Minibinder design against a Verrucomicrobiota nucleotidyl transferase domain

An isoleucine stands out at this site, just where a short loop turns into a helix, offering both a hydrophobic side chain and an accessible backbone. The target is a polymerase nucleotidyl transferase domain-containing protein from unclassified Verrucomicrobiota, and the binder is a helical protein of 75 residues.

Target sequence: MDESLLRAILGKIVEHCRPQRVILFGSRARGDARTDSDVDLLVEMETSDPMPERRRKIRELFHGRRWGLDVLVYTPAEMAQRRGSLASIVGEIEREGRLLYERH

Starting binder: MTEKEKKEIIKKLYEDSIEKIEKIKKNAENDTEKETLIDFADEFVEGLIKLFPNDEITKEFIKDLVKRFYKIIFN

Co-folded model of the target and the binder:
């Protein structure tokens, strides 16, 4: 996956979801991704949807894609509850991930 | 409980949790399983904190365990 594809993915998410933040994590954020590695994204946005619906809506933006997309969606409140917790995998994503986008 | 005994119990629980989460991931069928793995990992680590609250050895193991779970879930 190249940077132009990542920018296109990000632009589409920002346009349709209006997120507070988008964080790249996993192997692509660590720099050890293979060509066939998933794109792992955490999207922080306001939503009242249950978890399966959150993921489905974002995955539909990329219907027909030939690359793997792994997306997690948490609200700012859910992220705040986990921020700073030693016990939270989502907190680890926030600490170790690469911030791609942050709304002002 | 001595510090040595506590460390041995934590290490055993750590190793058992790694084996269990790897087995769950190996049996996972789709992307929806990532949230299930995250919930399992979070609940397990919270359990360790409750067993040994404010323990420095436990805190060090928790930091490493969270990083290991992260790698397993998203590798």
């Amino acid at each position: 996956m190249d940077e132009s594809l990542l920018r296109a993915i990000l632009g589409k998410i920002v346009e349709h979801c209006r997120p507070q933040r988008v964080i790249l994590f996993g192997s692509r954020a660590r720099g050890d991704a293979r060509t066939d590695s998933d794109v792992d994204l955490l999207v922080e946005m306001e939503t009242s949807d249950p978890m399966p619906e959150r993921r489905r809506k974002i995955r539909e933006l990329f219907h027909g894609r030939r690359w793997g997309l792994d997306v997690l969606v948490y609200t700012p409140a859910e992220m705040a509850q986990r921020r700073g917790s030693l016990a939270s995998i989502v907190g680890e994503i926030e600490r170790e991930g690469r911030l791609l986008y942050e709304r002002h | 409980m001595t510090e040595k005994e506590k460390k041995e119990i934590i290490k055993k629980l750590y190793e058992d949790s790694i084996e269990k989460i790897e087995k769950i991931k190996k049996n996972a069928e789709n992307d929806t399983e990532k949230e299930t793995l995250i919930d399992f990992a979070d609940e397990f680590v919270e359990g360790l904190i409750k067993l040994f609250p404010n323990d420095e050895i436990t805190k060090e193991f928790i930091k490493d365990l969270v990083k290991r779970f992260y790698k397993i879930i998203f590798n």

Every structure and every effect on binding described here comes from computation, not experiment.

The isoleucine is target I89, approached by binder helices 2 and 3. Near it lie the L86–A87 loop, the nonpolar F25, L72 and I93, and charged residues including R55, R59, D70 and E92. All replacements are in the binder. Each mutant is made from and compared with the reference, the best design so far.

1. K34L is expected to leave binding about unchanged. In helix 2, K34 forms a salt bridge with target D70. Leucine gives up the charge but still lies against D70 and also reaches target L72, so nonpolar contact may offset the lost ion pair. The starting binder remains the reference.

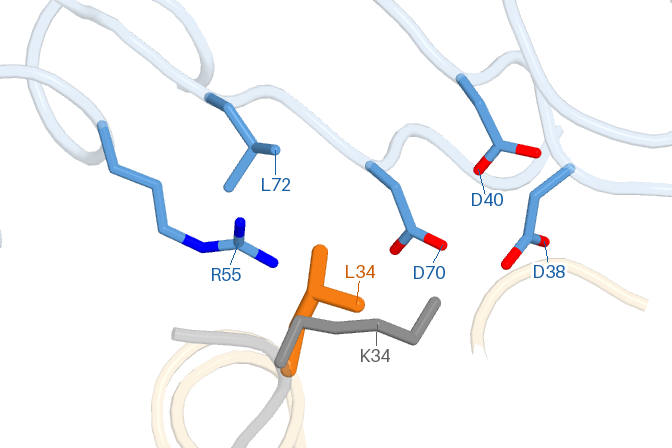
K34L near target R55, D70 and L72, with the old side chain in gray, the new one in orange and target residues in blue. The close-ups each come from a single predicted structure, whose polar contacts are dashed; the text goes by what most predictions agree on, which may be fewer bonds.

2. Here I38L is examined, and predicted binding is diminished. I38, in helix 2, rests against target L72 and I89, whereas the mutant cannot be placed reliably on the target. Leucine is the same size but branches farther from the backbone, which suggests that shape matters here. I38 stays.

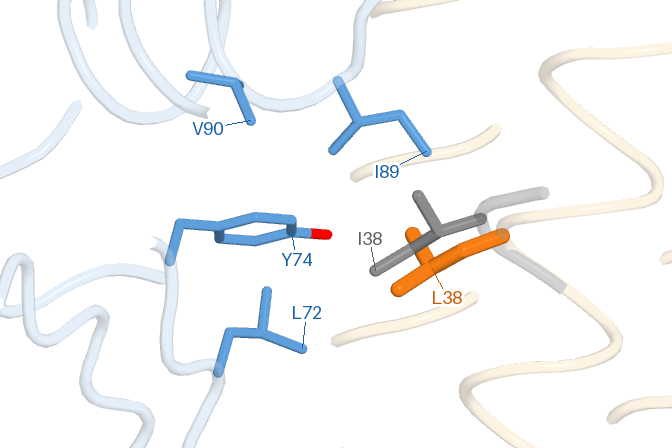
I38L beside target L72, Y74, I89 and V90.

3. The E35D mutant is predicted to bind about as strongly as the reference. E35, in helix 2, lies along target R55 and pairs with its charge. The shorter aspartate loses the packing but keeps the salt bridge, and binder D42 gains one with target R82. Either acid seems adequate, and E35 is retained.

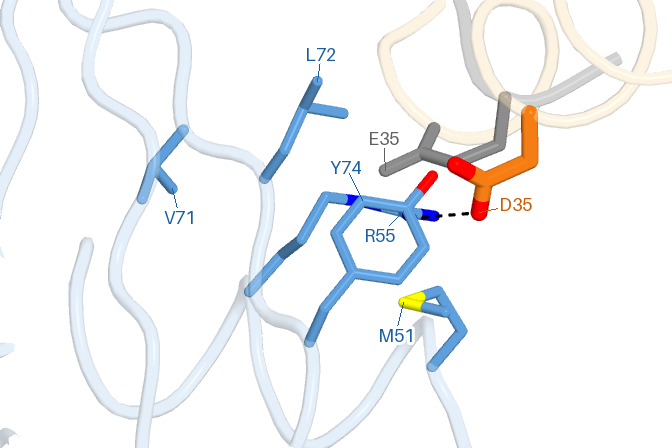
E35D with target M51, R55 and L72.

4. Once T32I is introduced, the modelled binder is neither tighter nor weaker. T32, in the loop before helix 2, only grazes target R55, and isoleucine finds no lasting partner. The extra hydrophobic surface apparently goes unused, and the replacement is dropped.

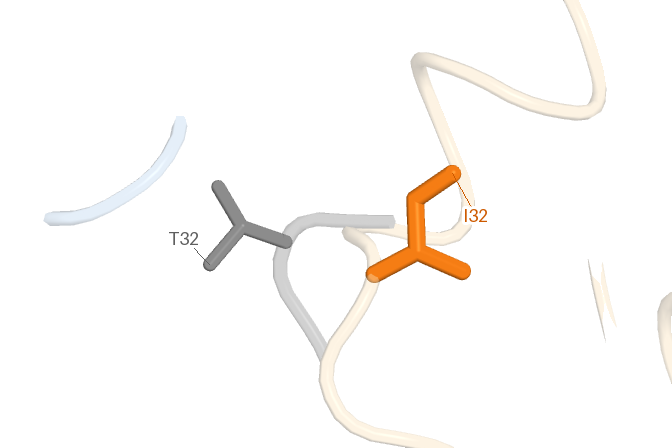
T32I, with the old binder overlaid on the new pose and no target residue near enough to draw.

5. With E35M/Y70F, the predicted interaction is disfavoured. In the reference, E35 pairs with target R55, while Y70 in helix 3 lies on target E92 and I93 and hydrogen-bonds to the backbone of target G26. The mutant lacks both the charge and the hydroxyl and has no dependable binding pose. Either loss could be responsible, and neither replacement is kept.

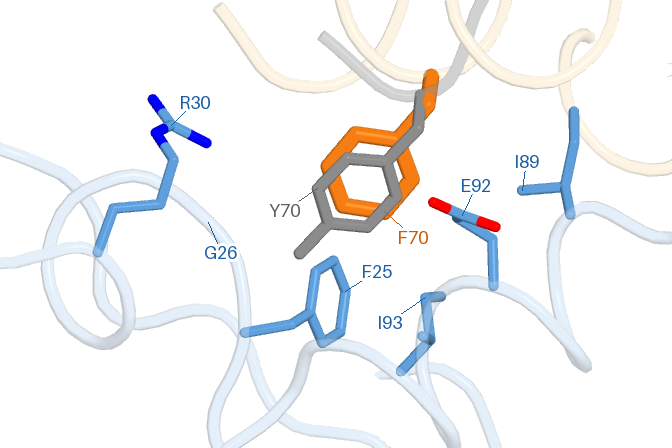
The Y70F replacement of this pair, near target F25, G26, E92 and I93.

6. D42N should make little difference to computed binding. D42, in helix 2, hydrogen-bonds to the backbone of target I89. Asparagine only brushes target A87, S88 and I89, and the salt bridge from binder E35 to target R55 also disappears. The contacts do not explain why these losses cost so little. D42 stays.

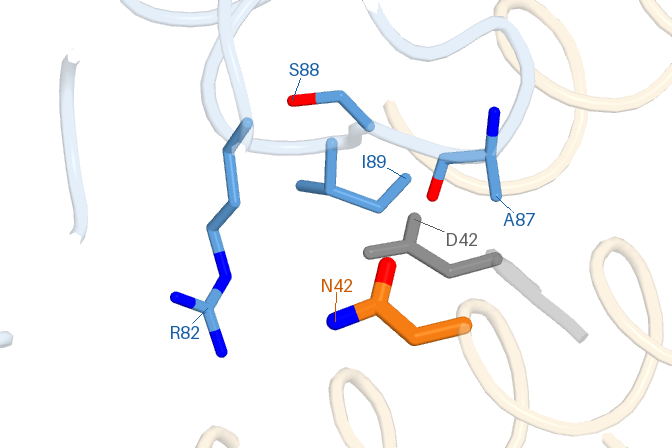
D42N beside target A87, S88 and I89.

7. F74N is examined next, and it lowers predicted binding. F74, at the end of helix 3, sets its ring against target F25 and I93. With asparagine, the binder's placement becomes uncertain. A small polar amide is probably a poor cover for this hydrophobic patch, and F74 is retained.

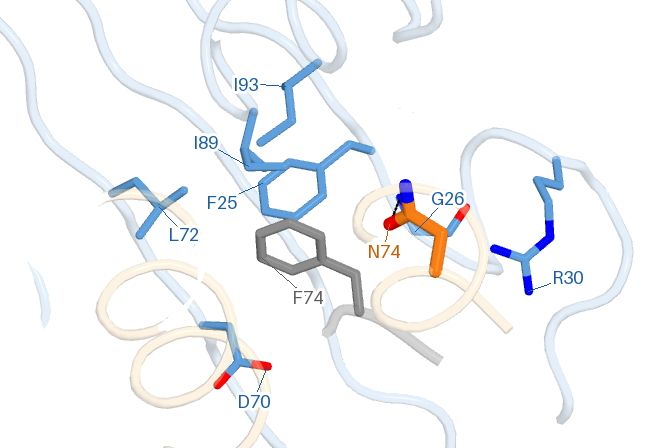
F74N with target F25, L72, I89 and I93.

8. The E46Y mutant is computed to bind about as well as the reference. E46, in helix 2, leans on target A87, which tyrosine only skims. A larger ring seems to find nothing more to hold on this loop, so the reference stands.

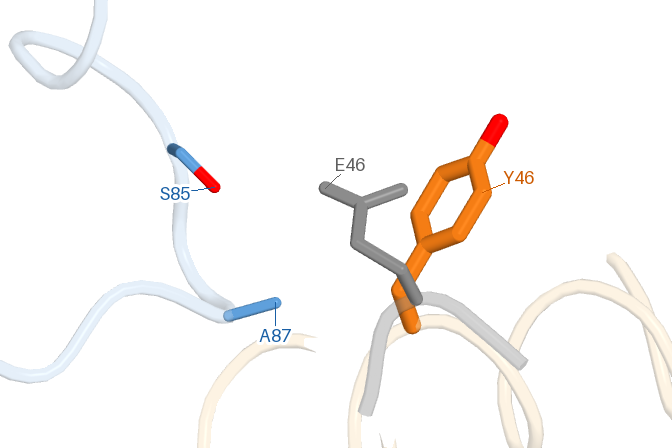
E46Y near target S85 and A87.

9. Once D16A/N30E is introduced, the binder is predicted to be tighter. Neither position 16 in helix 1 nor position 30 in the following loop holds a steady contact with the target, before or after. Alanine generally favours a helix, and glutamate could suit the nearby target arginines, but the contacts do not explain the gain and neither replacement can be credited alone. The pair becomes the reference.

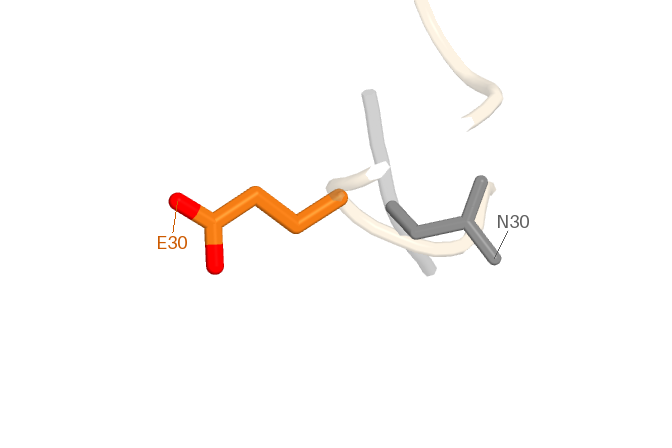
The N30E replacement of this pair, with no target residue near enough to draw.

10. With V45I, the modelled interaction is favoured. Both side chains meet target A87 from helix 2, and the extra carbon may fill that space better. Elsewhere, binder K67 gains a salt bridge with target E96, while binder D31 loses a backbone hydrogen bond to target R55 and binder F74 leaves target I89. The benefit may therefore not be purely local. V45I is carried forward.

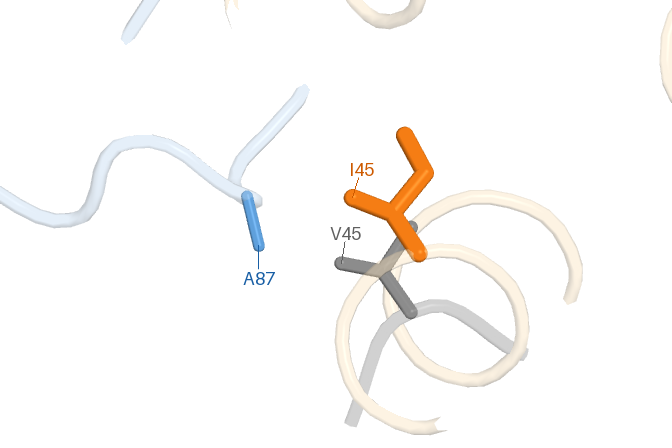
V45I next to target A87.

11. K6M is expected to strengthen binding. Position 6, in helix 1, has no persistent target contact as either residue. However, binder D31 regains its backbone hydrogen bond to target R55, and binder T32 and K34 settle against target P52 and D70, respectively. The effect is presumably indirect, perhaps through the binder's own packing. K6M joins the reference.

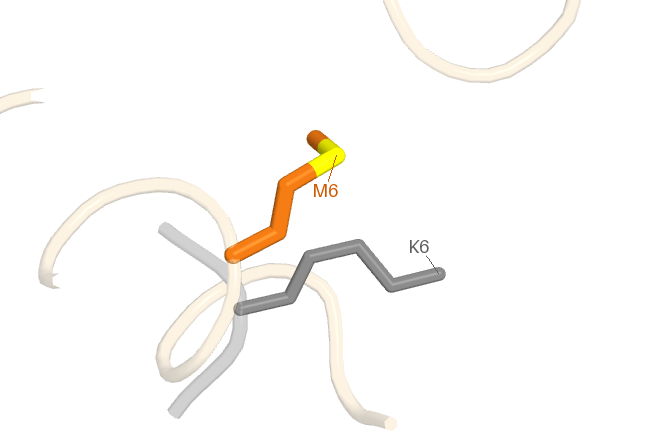
K6M, with the old binder overlaid on the new pose and no target residue near enough to draw.

12. Here K34F/Y70R is examined, and computed binding is diminished. K34 touches target D70, and phenylalanine spreads onto target R55 and L72 as well. R70 forms a salt bridge with target E92 but gives up the tyrosine's packing on target F25, E92 and I93 and its hydrogen bond to G26. Binder E35 also loses target R55 and L72, and binder V66 loses target A87. This mutant alone cannot apportion the blame, and it is set aside.

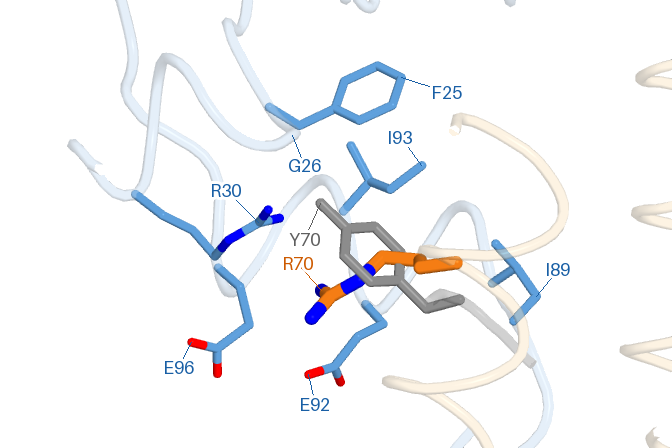
The Y70R replacement of this pair, near target F25, R30, E92 and I93.

13. The Y70F mutant is predicted to bind much more weakly than the reference. The ring still lies on target F25, E92 and I93, but the hydrogen bond to the target G26 backbone goes with the hydroxyl. Binder T32 also slips off target P52. Packing alone appears insufficient at this partly polar spot, and Y70 stays.

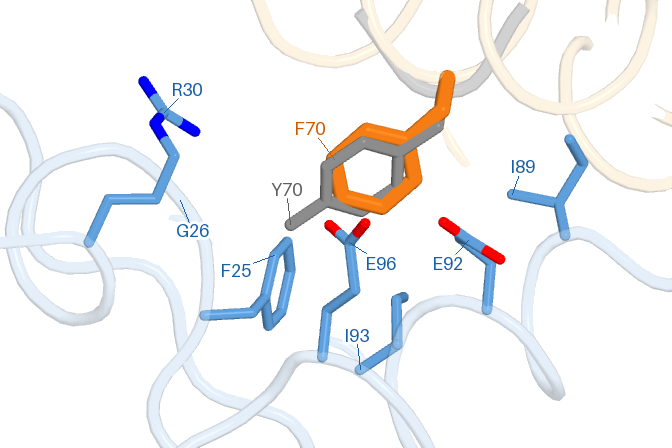
Y70F with target F25, G26, E92 and I93.

14. Once Y70R is introduced alone, the modelled binder becomes much tighter. Arginine gives up target F25 and the G26 hydrogen bond, but lies along target I89, E92 and I93 and forms a salt bridge with E92. A long nonpolar stem with a charged tip seems to suit this surface, despite the like charge of target R30 nearby. Binder F74 gains contact with target D70, while the links from binder D31 to target R55, K34 to target D70 and E35 to target L72 lapse. Mutant 12 differs only by K34F, which implicates that ring in its decline, possibly through crowding. Y70R enters the reference.

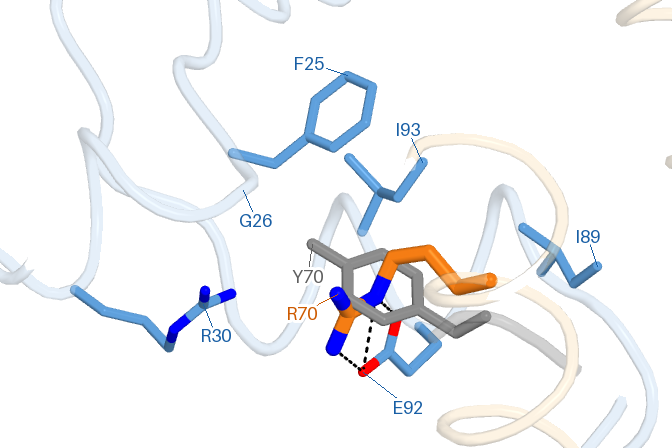
Y70R near target R30, I89, E92 and I93.

15. With I38L in the present reference, the predicted interaction is strongly disfavoured. Leucine touches the same target residues as isoleucine, L72 and I89, but binder R70 loses its contact with target I93. As in mutant 2, the different branching probably fits less well, and here it may shift the neighbouring helix. I38 is retained.

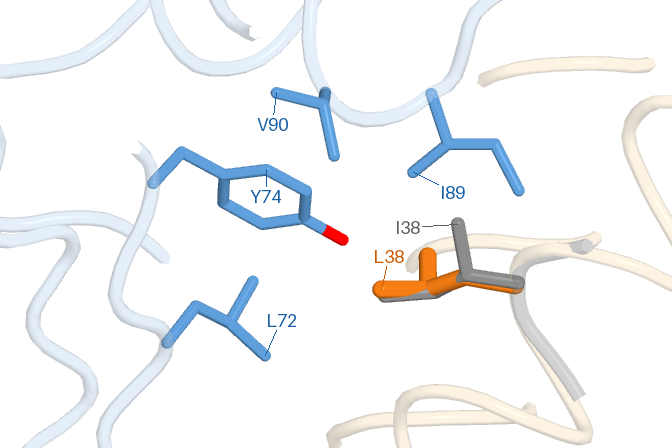
I38L among target L72, Y74, I89 and V90.

16. D31N/R70F is expected to weaken binding greatly. In the loop, D31 rests on target P52 and pairs with target R56, and asparagine holds neither. F70 covers target F25, I89, E92 and I93 but cannot form the E92 salt bridge. Binder E30, T32 and E35 lose target R59, P52 and M51, respectively. New salt bridges from binder E33 to target R55 and binder K34 to target D70 evidently do not compensate, nor does E35 returning to target L72. Mutant 13 makes F70 a suspect, but the replacements are not separated here. Both are dropped.

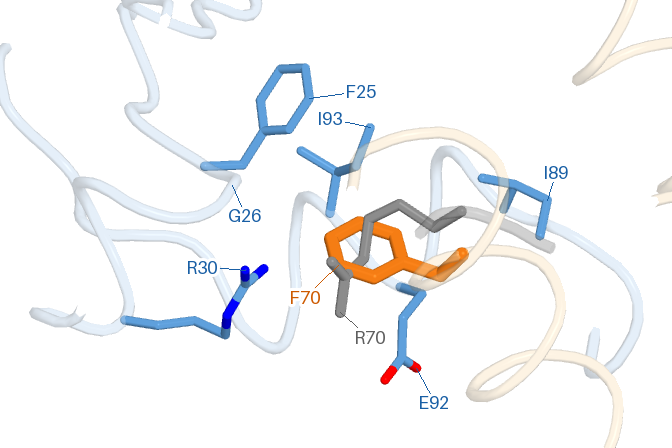
The R70F replacement of this pair, near target F25, I89, E92 and I93.

17. E30K is examined, and predicted binding is essentially unaffected. In this reference, loop residue E30 forms a salt bridge with target R59. Lysine loses it and only grazes target R55, while binder K34 gains a salt bridge with target D70. One ion pair may substitute for the other, or neither may matter much. E30 stays.

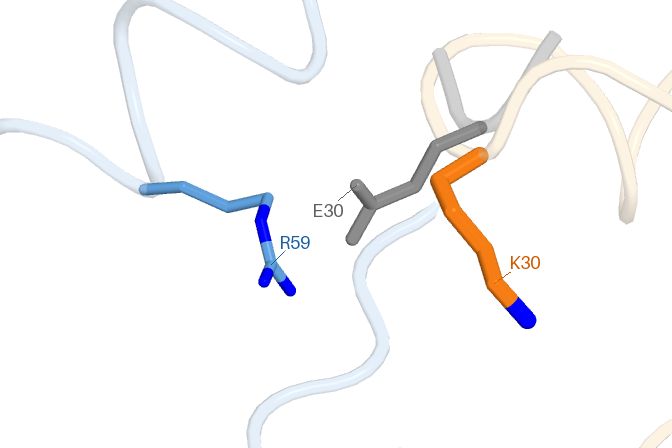
E30K near target R59.

The best design overall is mutant 14, which carries K6M/D16A/N30E/V45I/Y70R. Its modelled interface is confident, and its predicted binding is far stronger than that of the starting binder.

Final binder: MTEKEMKEIIKKLYEASIEKIEKIKKNAEEDTEKETLIDFADEFIEGLIKLFPNDEITKEFIKDLVKRFRKIIFN

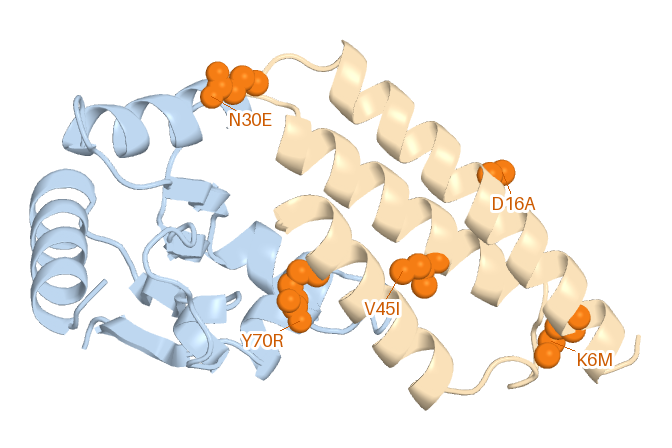
The final complex, with the target in pale blue, the binder in pale orange and side chains that differ from the start as orange spheres.

The predictions favour a closely fitted hydrophobic centre on helices 2 and 3. Binder position 38 needs isoleucine rather than leucine against target L72 and I89, and position 74 prefers phenylalanine to asparagine beside target F25. Isoleucine improves on valine at position 45, over target A87. Binder I62 and V66 add nonpolar contact along target L86 and A87, though neither is varied here. Position 70 appears to need both packing and a polar tip, with arginine reaching target E92 the best option tried and tyrosine next.

The rim is more forgiving in the models. Binder positions 30, 32, 34, 35, 42 and 46 each tolerate a replacement without benefit, and the gains from K6M and D16A/N30E come without direct contact. The choices to avoid are leucine at 38, asparagine at 74, phenylalanine at 70 and, at least alongside R70, phenylalanine at 34.